The target was a DUF6876 family protein from Chryseobacterium. Its site combined a helical face with neighbouring strands and loops, and the binder was a nanobody of 119 residues.

Target sequence: MMVRKALKNSANDLYDFYQYPEELHSYRGLISITLGIHDLITEENCSWILDVILENQQTLSDHNIQIWELYRIGQDTFNLTGSTDNGEVIFTCENQKFKSFWDYLQIIKKGYLLCLPVERNIY

Starting nanobody: QVQLVESGGGLVQAGGTLKLSCAASGSINGFLYMAWYRQAPGKQRELVASITFLGRTAYADSVKGRFTISKDNAENTLYLRMNSLKPEDTAVYYCKANGYSGDGLVDYWGQGTQVTVSS

This is the structural model for those sequences.
Amino acid sequence: MMVRKALKNSANDLYDFYQYPEELHSYRGLISITLGIHDLITEENCSWILDVILENQQTLSDHNIQIWELYRIGQDTFNLTGSTDNGEVIFTCENQKFKSFWDYLQIIKKGYLLCLPVERNIY
Amino acid sequence: QVQLVESGGGLVQAGGTLKLSCAASGSINGFLYMAWYRQAPGKQRELVASITFLGRTAYADSVKGRFTISKDNAENTLYLRMNSLKPEDTAVYYCKANGYSGDGLVDYWGQGTQVTVSS
């Protein structure tokens, strides 16, 4: 069990109202994204997270479900991890400069779809 | 259907230059990763150079500083410029592309082009 301080402010709580399947969007012609992901990257200026996820798939694609977490470690500094559904960390990118009001964000990769946690079972 | 077709191979003397091309039948903007591999007689196929959708490149140690991978999205073509060629660069060179289709992440391969470097 990983012991962490409670995250005070999660972006996923701000983007938790996606209740119905919608037409999927394309991210750069590379992968499908949900409406929630499309809105998130537009409003929070965080499409770079999607780029990191995608650029590393040559070594990570054997994991059909990937849990990607961005979490604050300093004033404008975040770590990004990718994990399997079972909690094994398979990717780490430390000390990323990024400004946001929130401290935490989770994005889920399900095969060739990126979605928010609230959308995981909709598609 | 994605098809990759290599060209630009041939016979060249040591120290020479060649430029390989890999033409794609569809847009290369939809690939996460493209690469050149080579296979010499009696050896396993090996990675030579790669380029990601963000333009980040990587090279095998044996070709670093001599070979340059690039792509041209408008021409739907991947390139390998090979300088200072050595006889040990003699091989069949293969183009690879990797991207998502309806069945997940898929590899596409060309048929190969022969490069022969004479001493």

Numbering runs sequentially along each chain, not by an antibody scheme. Every structure and outcome here was predicted by computation, and none was measured.

The target's helical face carried Asp51, Leu54, Glu55, Gln57 and Gln58, while the strands and loops supplied Arg28 to Ile31 and Lys109 to Tyr112. At the start, the binder's CDR1 lay against target Leu30, CDR2 gathered around Glu55, and CDR3 reached from Gln58 to Tyr112. Both chains had a leucine at position 54. All mutations were in the binder.

## Step 1: Asn29Thr, Ala58Ser, Asn98Ser

Together, Asn29Thr, Ala58Ser and Asn98Ser made the nanobody more likely to bind, by the model, and it became the parent sequence for the next step. In CDR3, Asn98 had packed against and hydrogen-bonded to target Gln58, which the shorter serine only grazed. Binder Leu105 also lost its contact with target Gln57. Position 29 still just brushed target Arg28 and Leu30, and position 58 had no lasting contact. The contacts did not explain the gain.

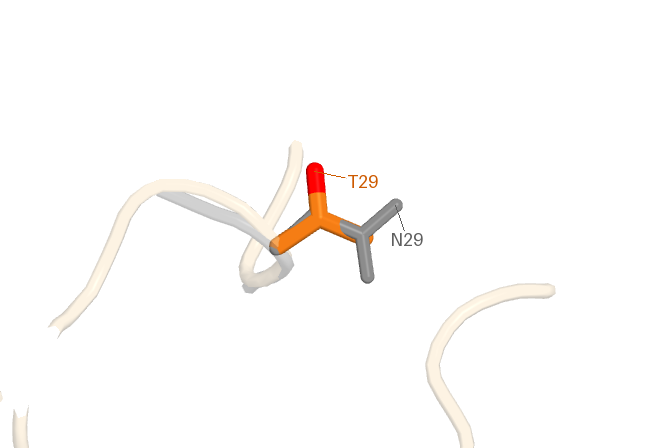
Asn29Thr, with the old side chain gray and the new one orange; target residues, blue in other close-ups, are too distant to be drawn. Here and below, any dashes link polar atoms that lie close in one sampled model; some don't hold up in repeat predictions, and the text doesn't count them.

## Step 2: Phe53Met

Phe53Met left the design far less likely to bind in the model's view. Phe53, in CDR2, had nestled among target Arg28, Leu30, Asp51, Leu54 and Glu55, and with methionine the binder could not be placed reliably. A flexible hydrophobic chain was apparently no substitute for a flat, rigid ring.

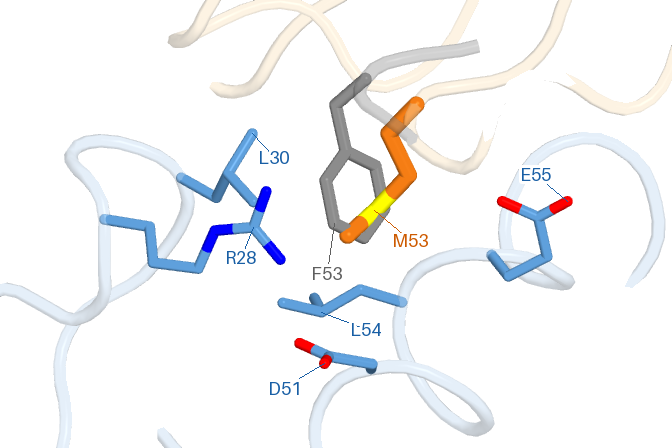
Phe53Met among target Arg28, Leu30, Asp51, Leu54 and Glu55.

## Step 3: Phe53Asn

With Phe53Asn, predicted binding became much less likely. No dependable arrangement of the complex emerged. The small polar amide probably could not cover target Leu30 and Leu54 as the phenyl ring had.

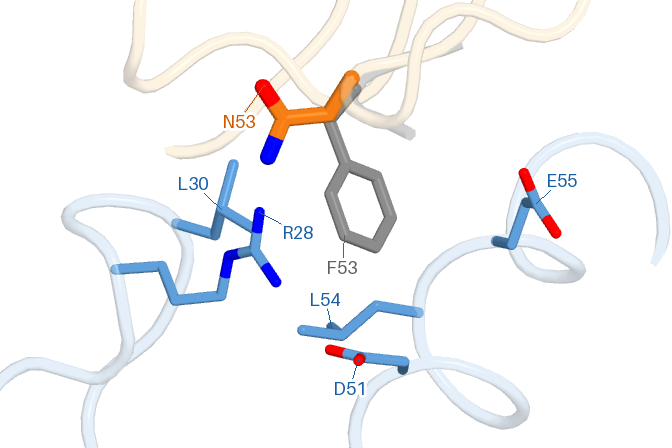
Phe53Asn laid onto the parent's pose, beside target Arg28, Leu30, Asp51, Leu54 and Glu55.

## Step 4: Thr29Ser, Ser98Glu, Asp103Phe

The model judged the combination of Thr29Ser, Ser98Glu and Asp103Phe less likely to bind. Before and after, these positions made only glancing contacts: 29 with target Arg28 and Leu30, 98 with Gln58, and 103 with Tyr112. Neither a cause nor a responsible mutation could be identified.

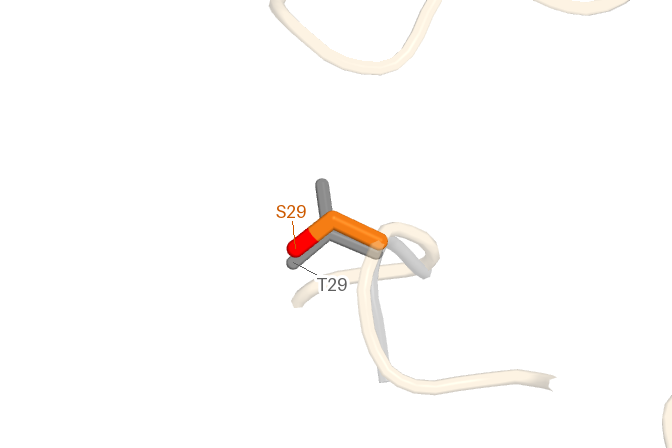
Thr29Ser, with no target residue near enough to show.

## Step 5: Gly30Met, Gly102Trp, Gly104Tyr

Gly30Met, Gly102Trp and Gly104Tyr left the design about as likely to bind, by the model, and were not kept. Met30 turned a faint contact with target Gly29 and Leu30 into packing, and binder Leu105 regained target Gln57. Trp102 merely skimmed target Tyr112, as the glycine had, while Tyr104 lost even that touch. The added bulk brought no net benefit.

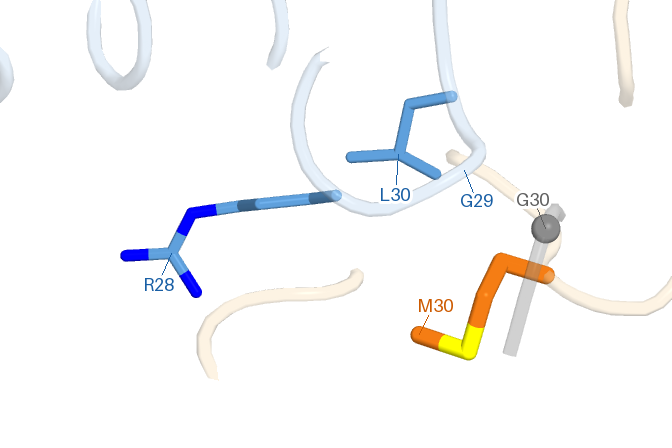
Gly30Met beside target Arg28, Gly29 and Leu30.

## Step 6: Leu54Tyr

Leu54Tyr made binding far less likely in the prediction. The binder's leucine had rested against target Asp51 and Glu55, and the tyrosine variant had no trustworthy placement. The larger ring may have been hard to fit between CDR2 and the helix.

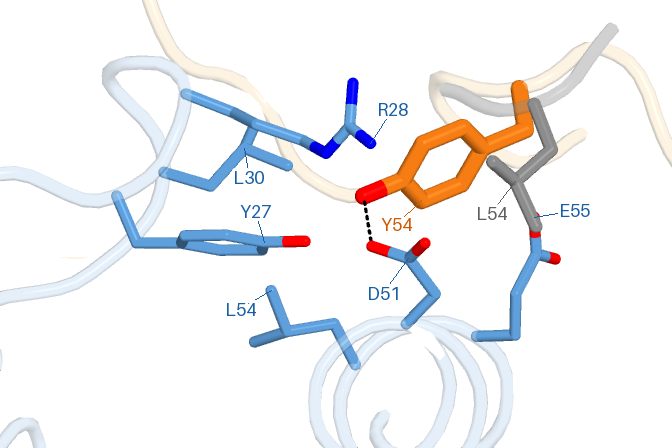
Binder Leu54Tyr with target Tyr27, Arg28, Leu30, Asp51, Leu54 and Glu55.

## Step 7: Tyr100Met

The Tyr100Met variant was modelled as less likely to bind. In CDR3, Tyr100 had lain against target Ile31 and Tyr112 and hydrogen-bonded to Lys109. Methionine kept only the Tyr112 contact, suggesting that the ring, its hydroxyl or both mattered.

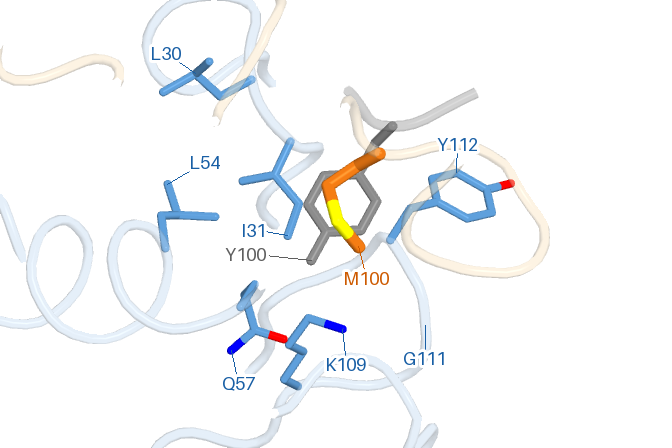
Tyr100Met near target residues including Ile31, Lys109 and Tyr112.

## Step 8: Phe31Tyr, Leu32Phe, Tyr100Ser

Combining Phe31Tyr, Leu32Phe and Tyr100Ser gave a design the model found far less likely to bind. In the parent, Phe31 had grazed target Leu30, Leu32 had packed against target Leu30 and Leu54, and Tyr100 had engaged Ile31, Lys109 and Tyr112. The variant's position on the target was uncertain. Crowding at 32 or losing the ring at 100 could have been responsible, but the effects were not separated.

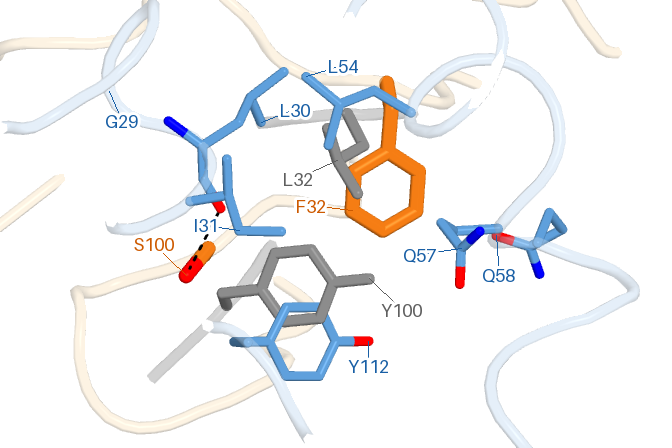
Tyr100Ser and Leu32Phe with target residues including Leu30, Ile31, Leu54 and Tyr112.

## Step 9: Ile28Thr, Arg56Asn

Ile28Thr with Arg56Asn raised the predicted likelihood of binding, and both entered the parent sequence. Arg56 had packed against target Glu55 and formed a salt bridge with it, whereas Asn56 offered a hydrogen bond. Position 28 made no stable contact in either form. Elsewhere, binder Gly30 gained a backbone-to-backbone hydrogen bond with target Gly29, and binder Leu32 and Leu105 settled against Gln57. The loops may have seated better, though neither mutation could be credited alone.

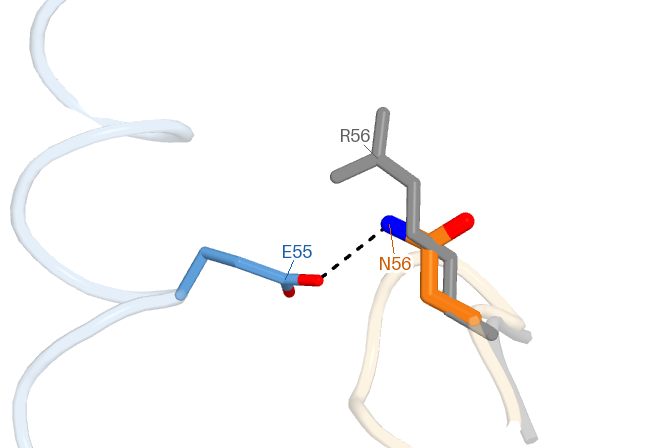
Arg56Asn next to target Glu55.

## Step 10: Tyr100His, Ser101His

By the model, Tyr100His plus Ser101His was far less likely to bind than the new parent. His100 still packed against target Ile31 and Tyr112, but hydrogen-bonded to the backbone of Leu30 instead of to Lys109. Position 101 had no steady partner before or after. Losing the Lys109 bond may have hurt, although an effect of His101 could not be excluded.

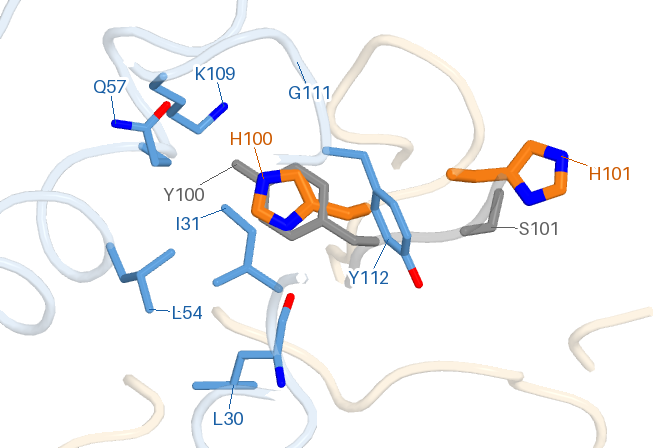
Tyr100His and Ser101His with target residues including Leu30, Ile31, Lys109 and Tyr112.

## Step 11: Phe53Tyr

Phe53Tyr sharply lowered the modelled likelihood of binding. Tyrosine kept all of the phenylalanine's partners and added a hydrogen bond to target Asp51. Binder Tyr100 gained packing against target Lys109, while binder Leu32 lost Gln57. These changes hardly accounted for so large a drop. Possibly, burying the hydroxyl cost more than its new bond repaid.

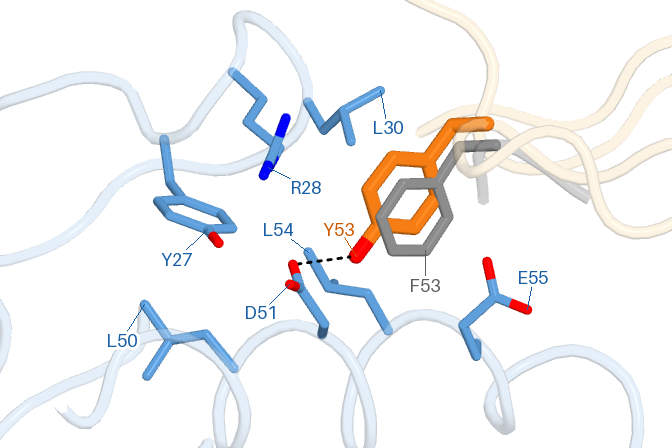
Phe53Tyr among target residues including Arg28, Leu30, Asp51, Leu54 and Glu55.

## Step 12: Tyr33Phe, Thr52Asp, Leu54Phe

A variant carrying Tyr33Phe, Thr52Asp and Leu54Phe was predicted to be much less likely to bind. Thr52 had packed against and hydrogen-bonded to target Glu55, but Asp52 held no contact, plausibly because the two carboxylates repelled each other. Phe33 added target Gln57 to its Gln58 contact, and Phe54 added target Leu54. Meanwhile binder Phe53 lost target Asp51, Leu54 and Glu55. CDR2 seemed to have been unseated, with no single mutation shown to be the cause.

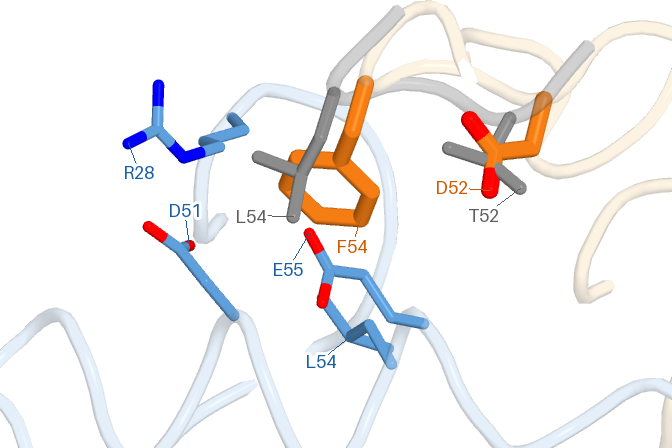
Binder Leu54Phe and Thr52Asp with target Arg28, Asp51, Leu54 and Glu55.

## Step 13: Leu54Tyr

Leu54Tyr, now made in the parent from step 9, was less likely to bind according to the model. The tyrosine kept target Asp51 and Glu55, reached target Arg28 and Leu54, and hydrogen-bonded to Asp51. However, binder Phe53 lost target Asp51 and Leu54, and binder Leu32 lost Gln57. As in step 12, a ring at 54 appeared to gain contacts at its neighbour's expense.

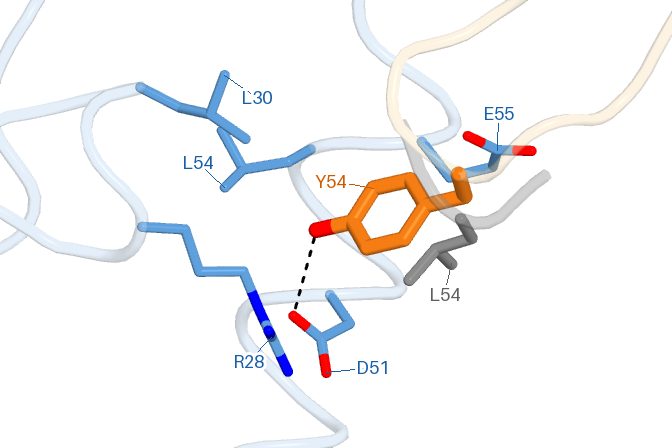
Binder Leu54Tyr beside target Arg28, Leu30, Asp51, Leu54 and Glu55.

## Step 14: Tyr100Trp

The model rated Tyr100Trp less likely to bind. Tryptophan packed against target Gln57, Lys109 and Tyr112 and hydrogen-bonded to the Leu30 backbone, giving up Ile31 and the hydrogen bond to Lys109. Binder Thr29 gained packing against target Tyr112, and binder Asp103 met Gly111 and bonded to the Tyr112 backbone. Like methionine and histidine, tryptophan lacked tyrosine's bond to Lys109, which may have outweighed these additions.

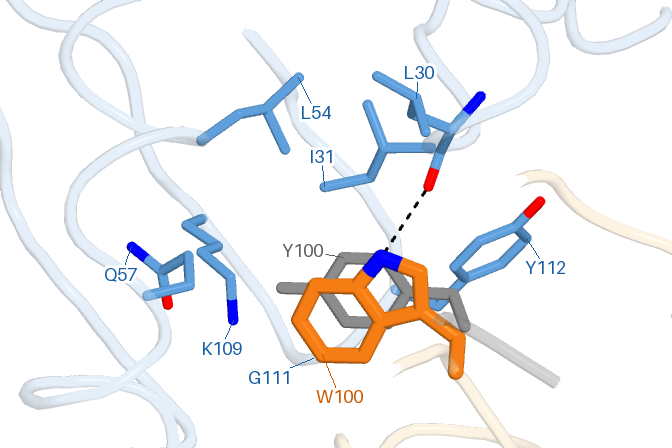
Tyr100Trp with target residues including Leu30, Gln57, Lys109 and Tyr112.

## Step 15: Gly104Arg

Gly104Arg made the nanobody more likely to bind, by the model, and was kept. Neither residue had a persistent contact with the target. Binder Asp103, however, now packed against target Gly111 and hydrogen-bonded to the Tyr112 backbone, and binder Thr29 met Tyr112, while binder Tyr100 lost Ile31. The benefit was probably indirect, perhaps because replacing a flexible glycine steadied CDR3.

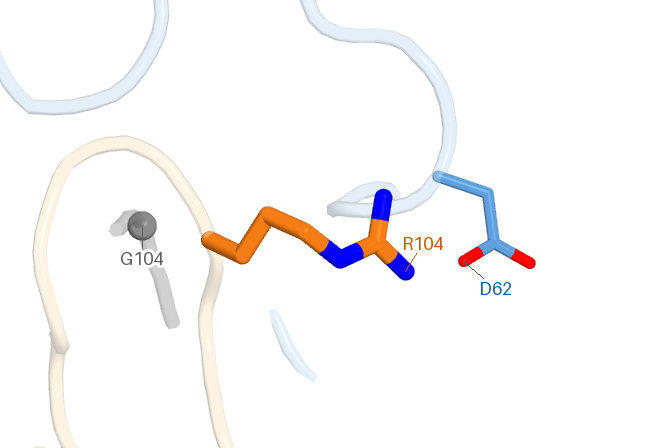
Gly104Arg with target Asp62.

## The final design

The design from step 15 was the best overall, carrying Ile28Thr, Asn29Thr, Arg56Asn, Ala58Ser, Asn98Ser and Gly104Arg. The model found it far more likely to bind than the starting nanobody and was confident of its interface.

Final sequence: QVQLVESGGGLVQAGGTLKLSCAASGSTTGFLYMAWYRQAPGKQRELVASITFLGNTSYADSVKGRFTISKDNAENTLYLRMNSLKPEDTAVYYCKASGYSGDRLVDYWGQGTQVTVSS

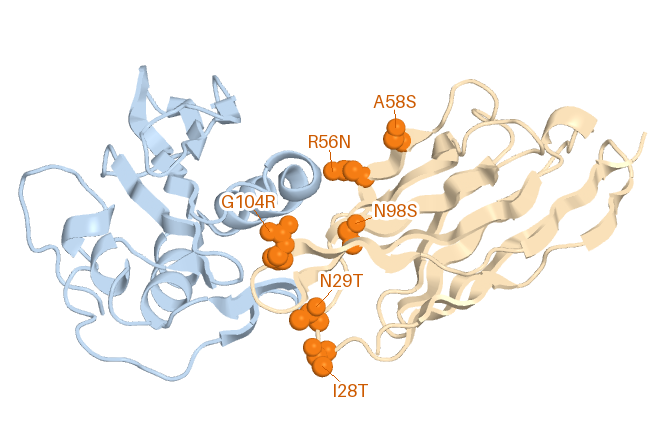
The final complex, with the target pale blue, the binder pale orange and side chains that differ from the start as orange spheres.

## What this target wanted

At the helix, the predictions favored phenylalanine at binder position 53, where methionine, asparagine and even tyrosine were heavily penalized. Around it, the preferred design had Thr52 and Asn56 as neutral hydrogen-bond donors to target Glu55, with no need for a salt bridge, and leucine at 54. Binder Leu32 covered target Leu30, Leu54 and Gln57, Tyr33 and Ser98 engaged Gln58, and Leu105 lay against Gln57 and Ser61.

At the strands and loops, the predictions favored tyrosine at binder position 100, hydrogen-bonded to target Lys109 and packed against Tyr112. Binder Gly30 and Asp103 supported it with hydrogen bonds to the target's backbone.

They argued against replacing Phe53 or Tyr100, against aromatic rings at 54 and, less certainly, against an acid at 52. Larger side chains with extra contacts were often no help. The predicted gains came from changes around the edges that left Phe53, Leu54 and Tyr100 of the binder in place.